The target is the bacterial [ribosomal protein bS18]-alanine N-acetyltransferase.

Target sequence: MIEILPFQSSDLEAVLDIEHQVYALPWSRASYEDLLVQDSIQMWAAKKNGRLVGYMLSQLGGDDAELHTIAVSPDMQGQGIGRMLMQHFFADAMKRRLNSLFLQVRLSNERALALYRSFGFEVVGLRKRYYSDNHEDAFVMRCSLTQD

Starting binder sequence: QIKDPNLLAEDKNGKLRAYLFLSKGPDEDEEELIDEYLEDVEEFAKENGLEVDIEKFREFLREEYKKLKKLPPHDGGRSSLVVSFSEWEKLLSR

A model of the two together, with the target as the first chain:
């Protein structure tokens, strides 16, 4: 059974292990520690039988939120964990009555793009040469949470 | 033809909303970036029959860049921050 739980400081080592497997330029421990003391930062862990298998980190800003990272352990990918994390993100955003959710994603990340589109994210912009490893562009995506 | 958005604007049910998409790469000059955002904000204000105090807005953007500098770039990306209209709407006037 997969549970989505609030991040705890004891989870950080496992987060860093996944971070280094999934991202070309992973965040450091110091970066995570600096972010996690900020009141605007929300972080959630996906756990299977106590093992951390995924995480997400978002930031509140005014009437909106930005998803900064979402990752699933490579050996656990393809099992709907990313979708579970996104469902939790949306539930929390709806409870907070936010207006919009934003994220950036590599143009080449077809799996993430499909996931985000399934949640109603749409491309609203393009950041040129956004990623420093290969100078790949990033889509800026938004999901509006307010009714017309 | 998708553009790099510095500013996204919308009008829903007569309610104006906008978003500033701040970002900075490690070698970019912050004041040059601020000048670009000020141009976009001036255009947005003009299109909506509003005026902006450029020097007050410049100081606002400098404060937002202080917040952005506390956000390390992820996956080798740029440091970025989305700024809701509710945080800068008061700097515009009719």
């Amino acid at each position: 059974m997969i549970e989505i739980l609030p991040f705890q400081s004891s989870d950080l080592e496992a987060v860093l292990d996944i971070e280094h497997q999934v991202y070309a330029l992973p965040w450091s421990r110091a970066s995570y520690e600096d972010l996690l003391v900020q009141d605007s930062i929300q972080m959630w862990a996906a756990k299977k039988n106590g093992r951390l298998v995924g995480y997400m980190l978002s930031q509140l800003g005014g009437d909106d939120a930005e998803l900064h990272t979402i990752a699933v352990s490579p050996d656990m990918q393809g099992q709907g964990i990313g979708r579970m994390l996104m469902q939790h993100f949306f539930a929390d955003a709806m409870k907070r009555r936010l207006n919009s959710l934003f994220l950036q994603v590599r143009l080449s990340n077809e799996r993430a793009l499909a996931l985000y589109r399934s949640f109603g994210f749409e491309v609203v912009g393009l950041r040129k040469r956004y990623y420093s490893d290969n100078h790949e562009d990033a889509f800026v995506m938004r999901c509006s949470l307010t009714q017309d | 033809q998708i553009k790099d958005p510095n500013l996204l604007a919308e009008d829903k049910n007569g309610k104006l909303r906008a978003y500033l998409f701040l970002s900075k790469g490690p070698d970019e000059d912050e004041e040059e970036l601020i000048d670009e955002y000020l141009e976009d904000v001036e255009e947005f204000a003009k299109e909506n029959g509003l005026e902006v105090d450029i020097e007050k807005f410049r100081e606002f953007l400098r404060e937002e860049y202080k917040k952005l500098k506390k956000l390390p770039p992820h996956d080798g990306g740029r440091s970025s921050l989305v700024v809701s209209f509710s945080e800068w709407e008061k700097l515009l006037s009719r």

All structures and binding effects described here are inferred by computation, not observed in experiments.

Q: Are the edits R17Y and L81N predicted to impair binding relative to the starting binder, the current lead?

A: Yes, severely, and both are dropped. In the lead, binder R17 hydrogen-bonds to target T146 near the like-charged R142, while binder L81 only grazes target Q59 and E66. The candidate cannot be placed reliably on the target, so contacts cannot show which edit is responsible.

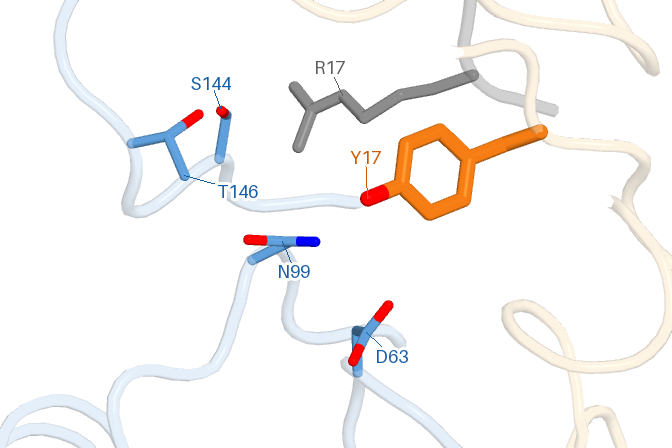
R17Y, overlaid on the lead's pose near target D63, N99, S144 and T146, with the old side chain gray, the new one orange and target residues blue. Throughout, dashed lines are the polar contacts of just the one model drawn; the description keeps to bonds found in a majority of the models.

Q: Is the computed effect of Y19N with S86L on affinity positive, negative or null?

A: Strongly negative, so the lead stands. Binder Y19 lies against target D64, S100 and F102 and hydrogen-bonds to S100. The shorter asparagine bonds to D64 and still touches F102, but loses S100. Leucine at binder 86 cannot keep serine's hydrogen bond to target D63, and the binder's N-terminal loop loses backbone bonds to target L126. Either edit could be at fault.

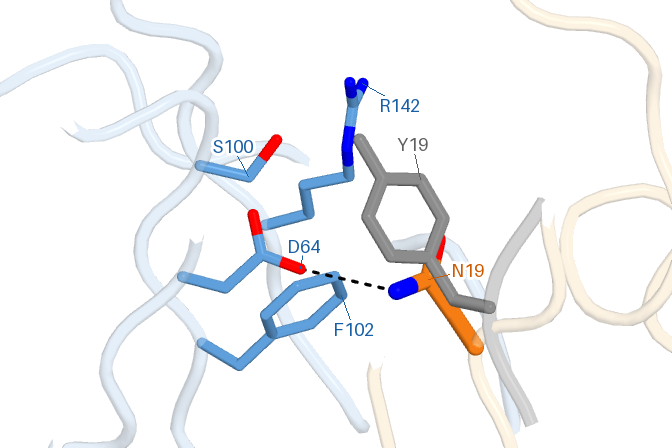
Y19N with target D64, S100, F102 and R142.

Q: Is the G76K candidate modelled to lose or gain affinity?

A: Neither, and it is not kept. Binder G76 holds target S132 through its backbone. Lysine loses the backbone-to-backbone bond but retains a hydrogen bond to S132, which suggests that this loop position can accommodate a side chain without profiting from it.

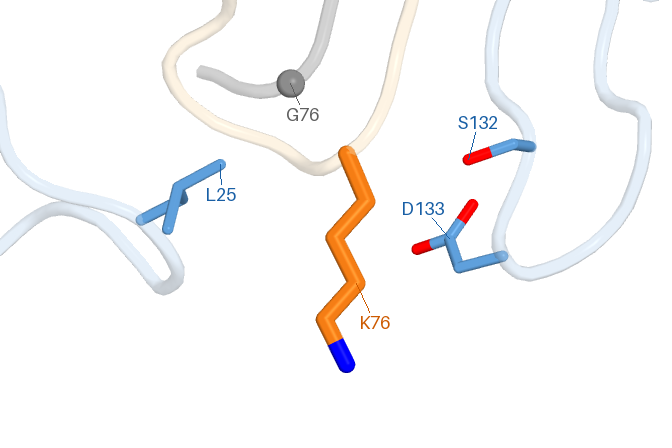
G76K with target L25, S132 and D133.

Q: If the D75I candidate were built, would it be expected to beat the current lead at binding?

A: Probably not; it falls short and is set aside. Binder D75 forms a salt bridge with target R106 and hydrogen-bonds to the backbone of target A24 and L25. Isoleucine instead rests against target L25, Y131 and D133, with backbone bonds to S132, while neighbouring binder H74 loses its bond to target E19. Nonpolar bulk seems a poor substitute for a carboxylate with so polar a set of partners.

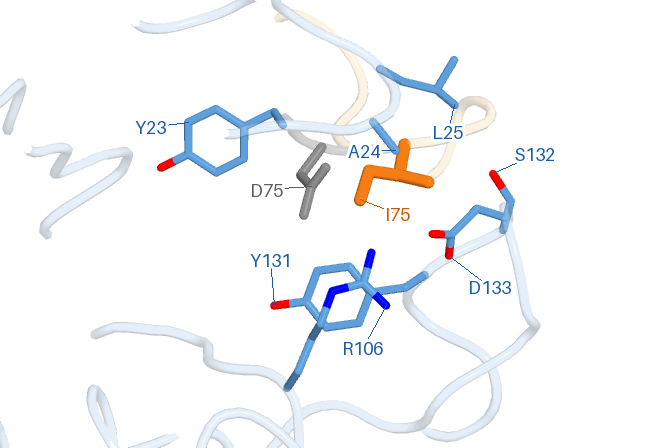
D75I with target Y23, A24, L25, R106, Y131, S132 and D133.

Q: Does the candidate with K3F and D75P show enhanced predicted affinity?

A: No, it is diminished, and neither edit is kept. Proline at binder 75 retains only the contact with target Y131, having neither a charge for R106 nor a backbone NH to donate. Binder F3 also loses the backbone bond that K3 makes to target L126. The result fits a need for aspartate at 75, though K3F may contribute.

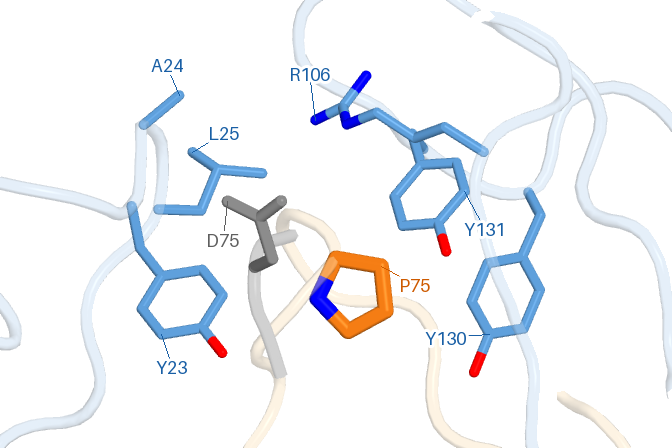
D75P with target Y23, A24, L25, R106, Y130 and Y131.

Q: Might D75I with S84A be expected to bind the target more poorly?

A: Yes, much more poorly, and the lead is unchanged. Binder S84 hydrogen-bonds to target D64 and the backbone of G61 and D63; alanine merely touches D64. Binder I75 now contacts only target L25, and the preceding loop loses bonds to target W27 and E19. Since D75I alone costs less, the serine hydroxyl probably matters, at least once D75 is gone.

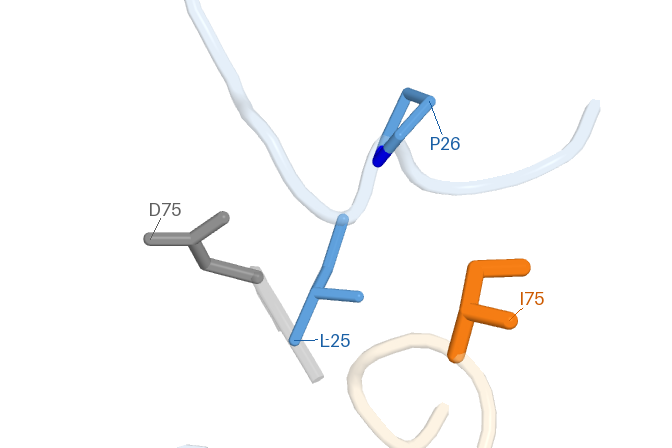
D75I near target L25 and P26, with the earlier binder overlaid on the new pose.

Q: Do P72S and E87M impair predicted binding?

A: No; binding is left about the same, and the pair is not adopted. Binder P72 nestles against target W27, S31 and L35, whereas serine keeps only the backbone bond to W27. Methionine at binder 87 gives up a hydrogen bond to the backbone of target G62 but lies against G61 and G62. The edits may each be mild, or may offset each other.

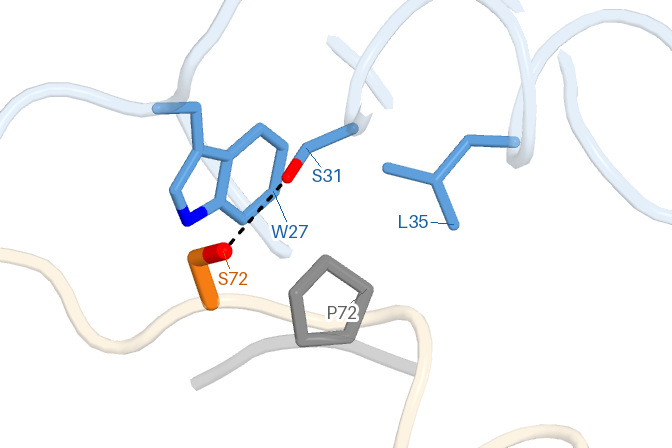
P72S with target W27, S31 and L35.

Q: Is the modelled effect of E10D, L81V and V82S on affinity positive, negative or null?

A: Negative, so all are discarded. Binder D10 preserves the salt bridge to target R142, V81 remains marginal, and S82 still touches target F102 and bonds to E66 through its backbone. These contacts explain little. All three edits shorten or slim a strand side chain, which might weaken packing or the binder's own sheet.

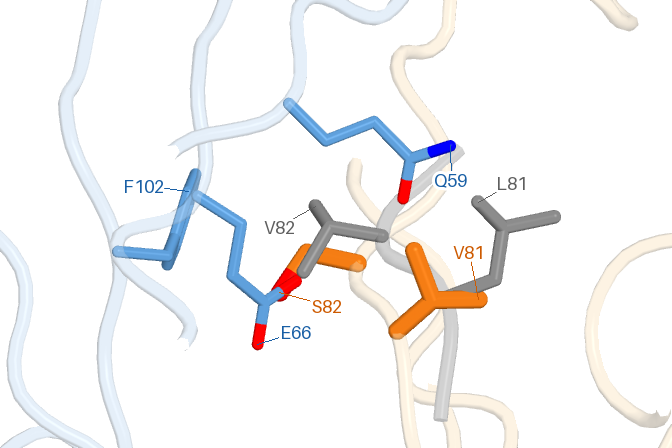
V82S and L81V with target Q59, E66 and F102.

Q: Is H74A predicted to lose or gain affinity against the current lead?

A: Neither gain nor loss, so histidine stays. Binder H74 hydrogen-bonds to target E19 and sits among Y23, W27 and T69. Alanine gives all this up and touches target Y130 instead. Histidine apparently earns little net benefit here, perhaps because a mostly uncharged ring is only a modest partner for glutamate.

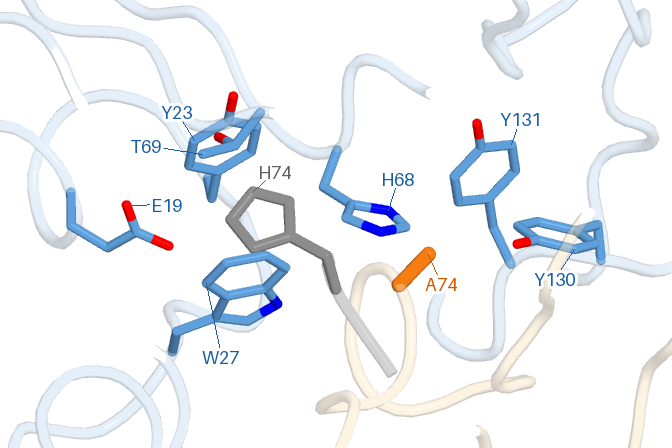
H74A with target E19, Y23, W27, H68, T69, Y130 and Y131.

Q: Would a candidate carrying K12W and R17Q be expected to outbind the current lead?

A: Probably not; it falls far short and is dropped. Binder K12 and R17 hydrogen-bond to target S144 and T146, respectively, but the candidate has no dependable docked structure. Both replacements of R17 accompany this result, hinting that arginine matters, although neither is tested alone.

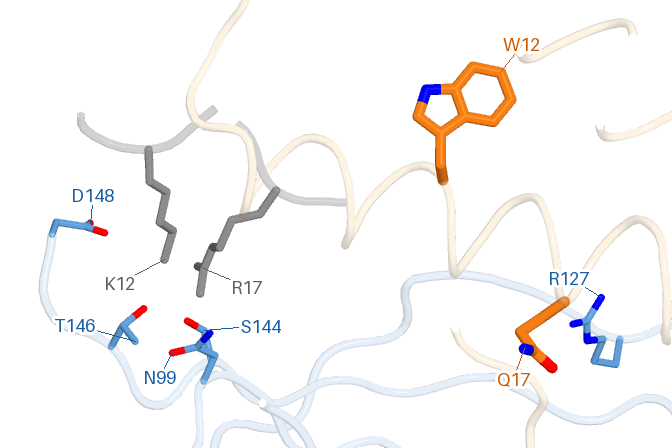
R17Q and K12W, overlaid on the lead's pose near target N99, R127, S144, T146 and D148.

Q: Does S86H show enhanced affinity in the model?

A: No, diminished, and serine stays. Binder S86, in a helix, hydrogen-bonds to target D63, while histidine only leans against it. Leucine also loses this bond in the earlier pair, so a small hydroxyl seems the better match for this aspartate.

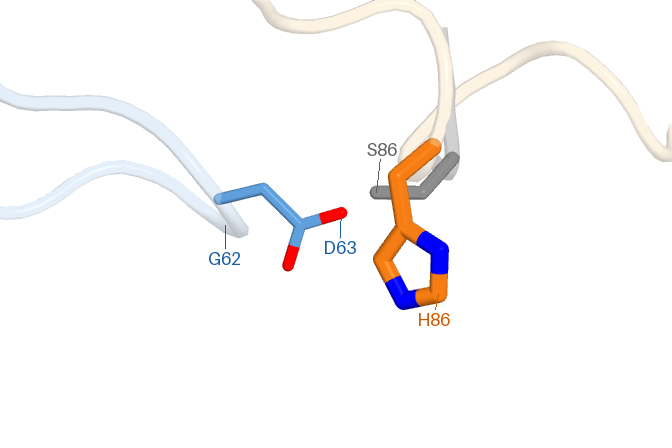
S86H with target G62 and D63.

Q: Might P5V with H74R be expected to bind more poorly?

A: No; it should bind better, and it becomes the current lead. Arginine at binder 74 turns the hydrogen bond with target E19 into a salt bridge, stays against Y23 and W27, and hydrogen-bonds to T69. Valine at binder 5 has the backbone NH that proline lacks, and gains a backbone bond to target L126 as binder D4 loses one. Both changes are plausible contributors, and their effects cannot be separated.

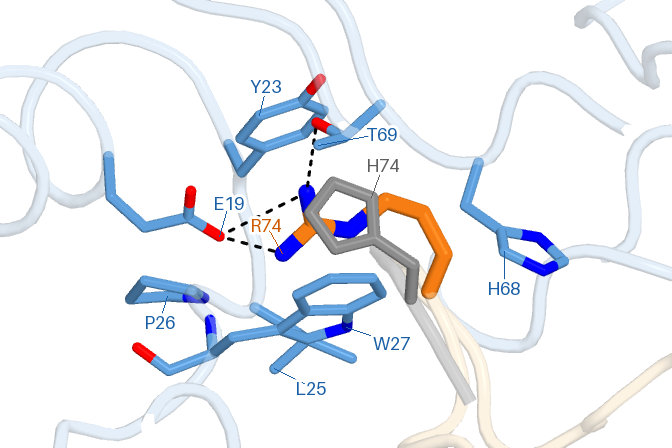
H74R with target E19, Y23, L25, P26, W27, H68 and T69.

Q: Is K12E predicted to impair binding of the current lead?

A: No; binding is left intact, but the edit is not carried forward. In this lead, binder K12 rests against target D148, the last residue of the chain. Glutamate only brushes target T146. Tolerating a charge reversal suggests that this peripheral contact contributes little.

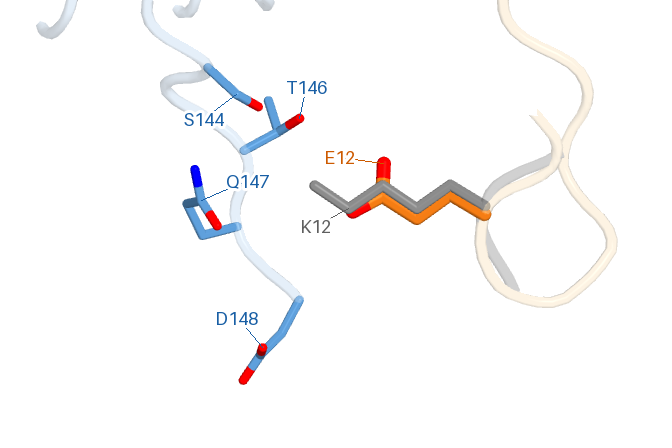
K12E with target S144, T146, Q147 and D148.

Q: Is the computed effect of R78K on affinity positive, negative or null?

A: Positive, and this candidate takes over as the lead. Binder R78 lies against target Y130; lysine keeps that contact and adds a hydrogen bond from its backbone. Nearby, binder D75 gains a backbone bond to target R106 but loses contacts with L25 and Y131. As the charge is unchanged, the slimmer side chain may let the loop settle better.

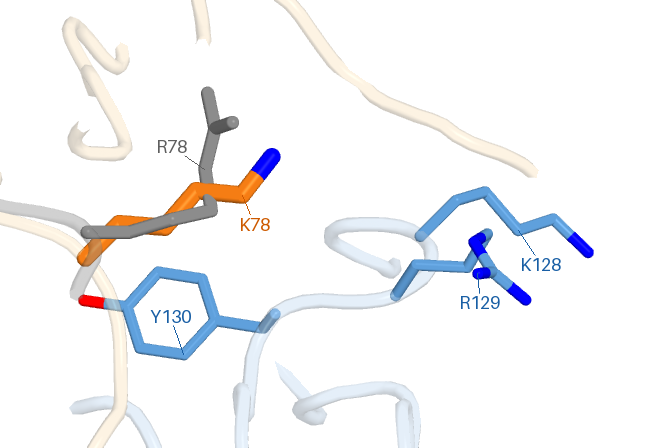
R78K with target K128, R129 and Y130.

Q: Do L22E, P72I and R74L together lose or gain predicted affinity?

A: They lose a great deal and are rejected. No trustworthy binding arrangement emerges. Leucine at binder 74 cannot pair with target E19, and isoleucine replaces the proline against target W27, S31 and L35. Binder L22 has no consistent target contact, so a charge there might disturb the binder's own fold. No single edit can be blamed.

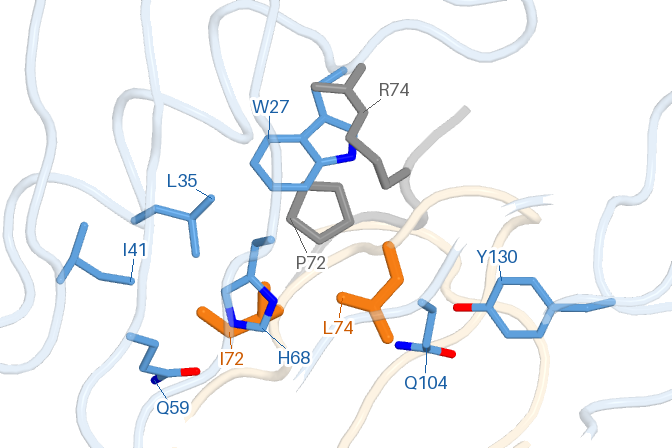
R74L and P72I with target W27, L35, I41, Q59, H68, Q104 and Y130.

Q: If built, would D75M with S84Y be expected to beat the current lead?

A: Probably not; it falls well short, and the lead holds. Binder M75 keeps its contact with target Y23 and its backbone bond to R106, but not the salt bridge. Binder Y84 spreads across target G61, D64, A65 and F102 and bonds to the E66 backbone, giving up serine's bonds to G61 and D64. The broader contact apparently does not repay the lost polar pairings.

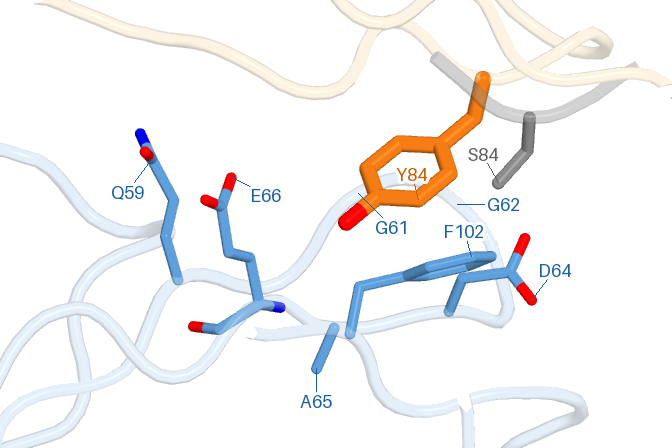
S84Y with target Q59, G61, G62, D64, A65, E66 and F102.

Q: Does the candidate with R74K, S80A and F85W show enhanced predicted affinity?

A: Yes, enhanced, and all three edits pass into the lead. Binder K74 preserves arginine's interactions with target E19, Y23, W27 and T69. Binder A80 surrenders hydrogen bonds to target Q104 and Y130, and position 85 has no lasting target contact before or after. Binder D75 does gain bonds to the backbone of target A24 and L25. A better-seated loop or a steadier binder fold could be the reason, but the contacts do not single out an edit.

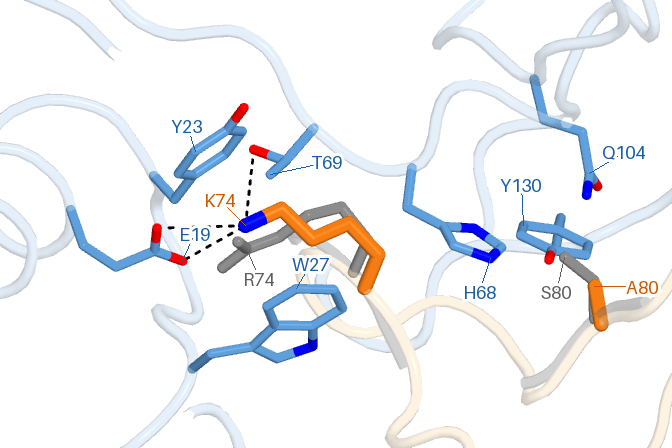
R74K and S80A with target E19, Y23, W27, H68, T69, Q104 and Y130.

Q: Might I2Y be expected to bind the target more poorly?

A: No; binding should be similar, and isoleucine stays. Binder I2 hardly reaches target K128, whereas tyrosine lies against target V123, L126 and F139. Extra nonpolar contact at this presumably mobile end of the chain seems to bring no net gain.

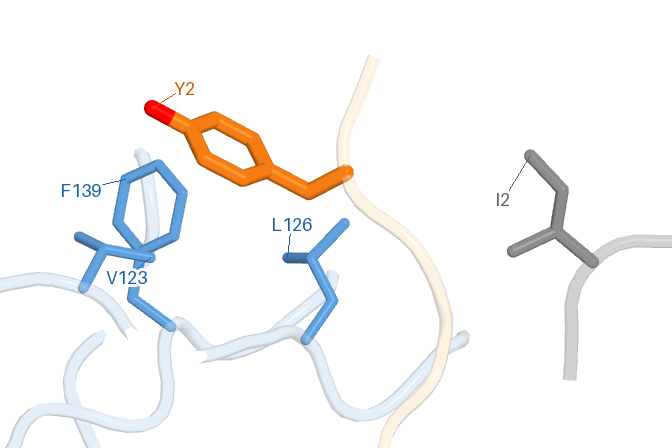
I2Y near target V123, L126 and F139, with the earlier binder overlaid on the new pose.

The best design overall differs from the start by P5V, H74K, R78K, S80A and F85W. It is predicted to bind far better than the starting binder, with a confidently modelled interface.

Final binder sequence: QIKDVNLLAEDKNGKLRAYLFLSKGPDEDEEELIDEYLEDVEEFAKENGLEVDIEKFREFLREEYKKLKKLPPKDGGKSALVVSWSEWEKLLSR

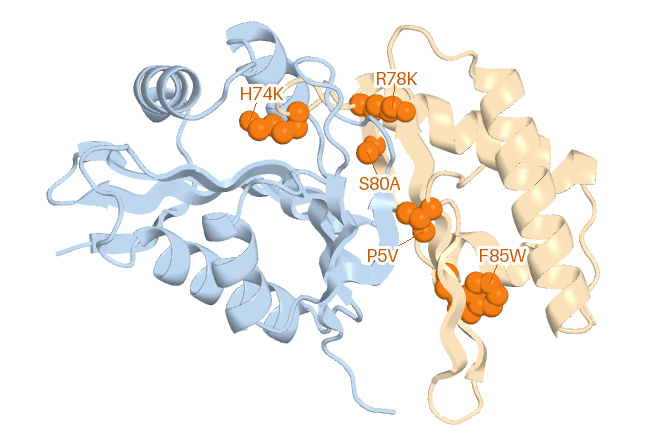
The final complex, with the target pale blue, the binder pale orange and side chains that differ from the start shown as orange spheres.

The predictions favor a binder loop with adjacent opposite charges: lysine or arginine at 74, reaching past target Y23 and W27 to E19, and aspartate at 75, pairing with target R106 and the A24 and L25 backbone. Lysine is preferred to arginine at binder 78, against target Y130. Small hydroxyls at binder 84 and 86 appear to suit the acidic target loop around D63 and D64.

The favored design also lays binder Y19, F21 and V82 against target F102, pairs binder E10 with target R142, and bonds the V5 backbone to target L126, though none of these is tested alone. The predictions argue against nonpolar residues at binder 75 and bulky ones at 84 or 86, and suggest caution in replacing R17, Y19 or L81. The edits tried singly at binder 2, 12 and 76 make little predicted difference.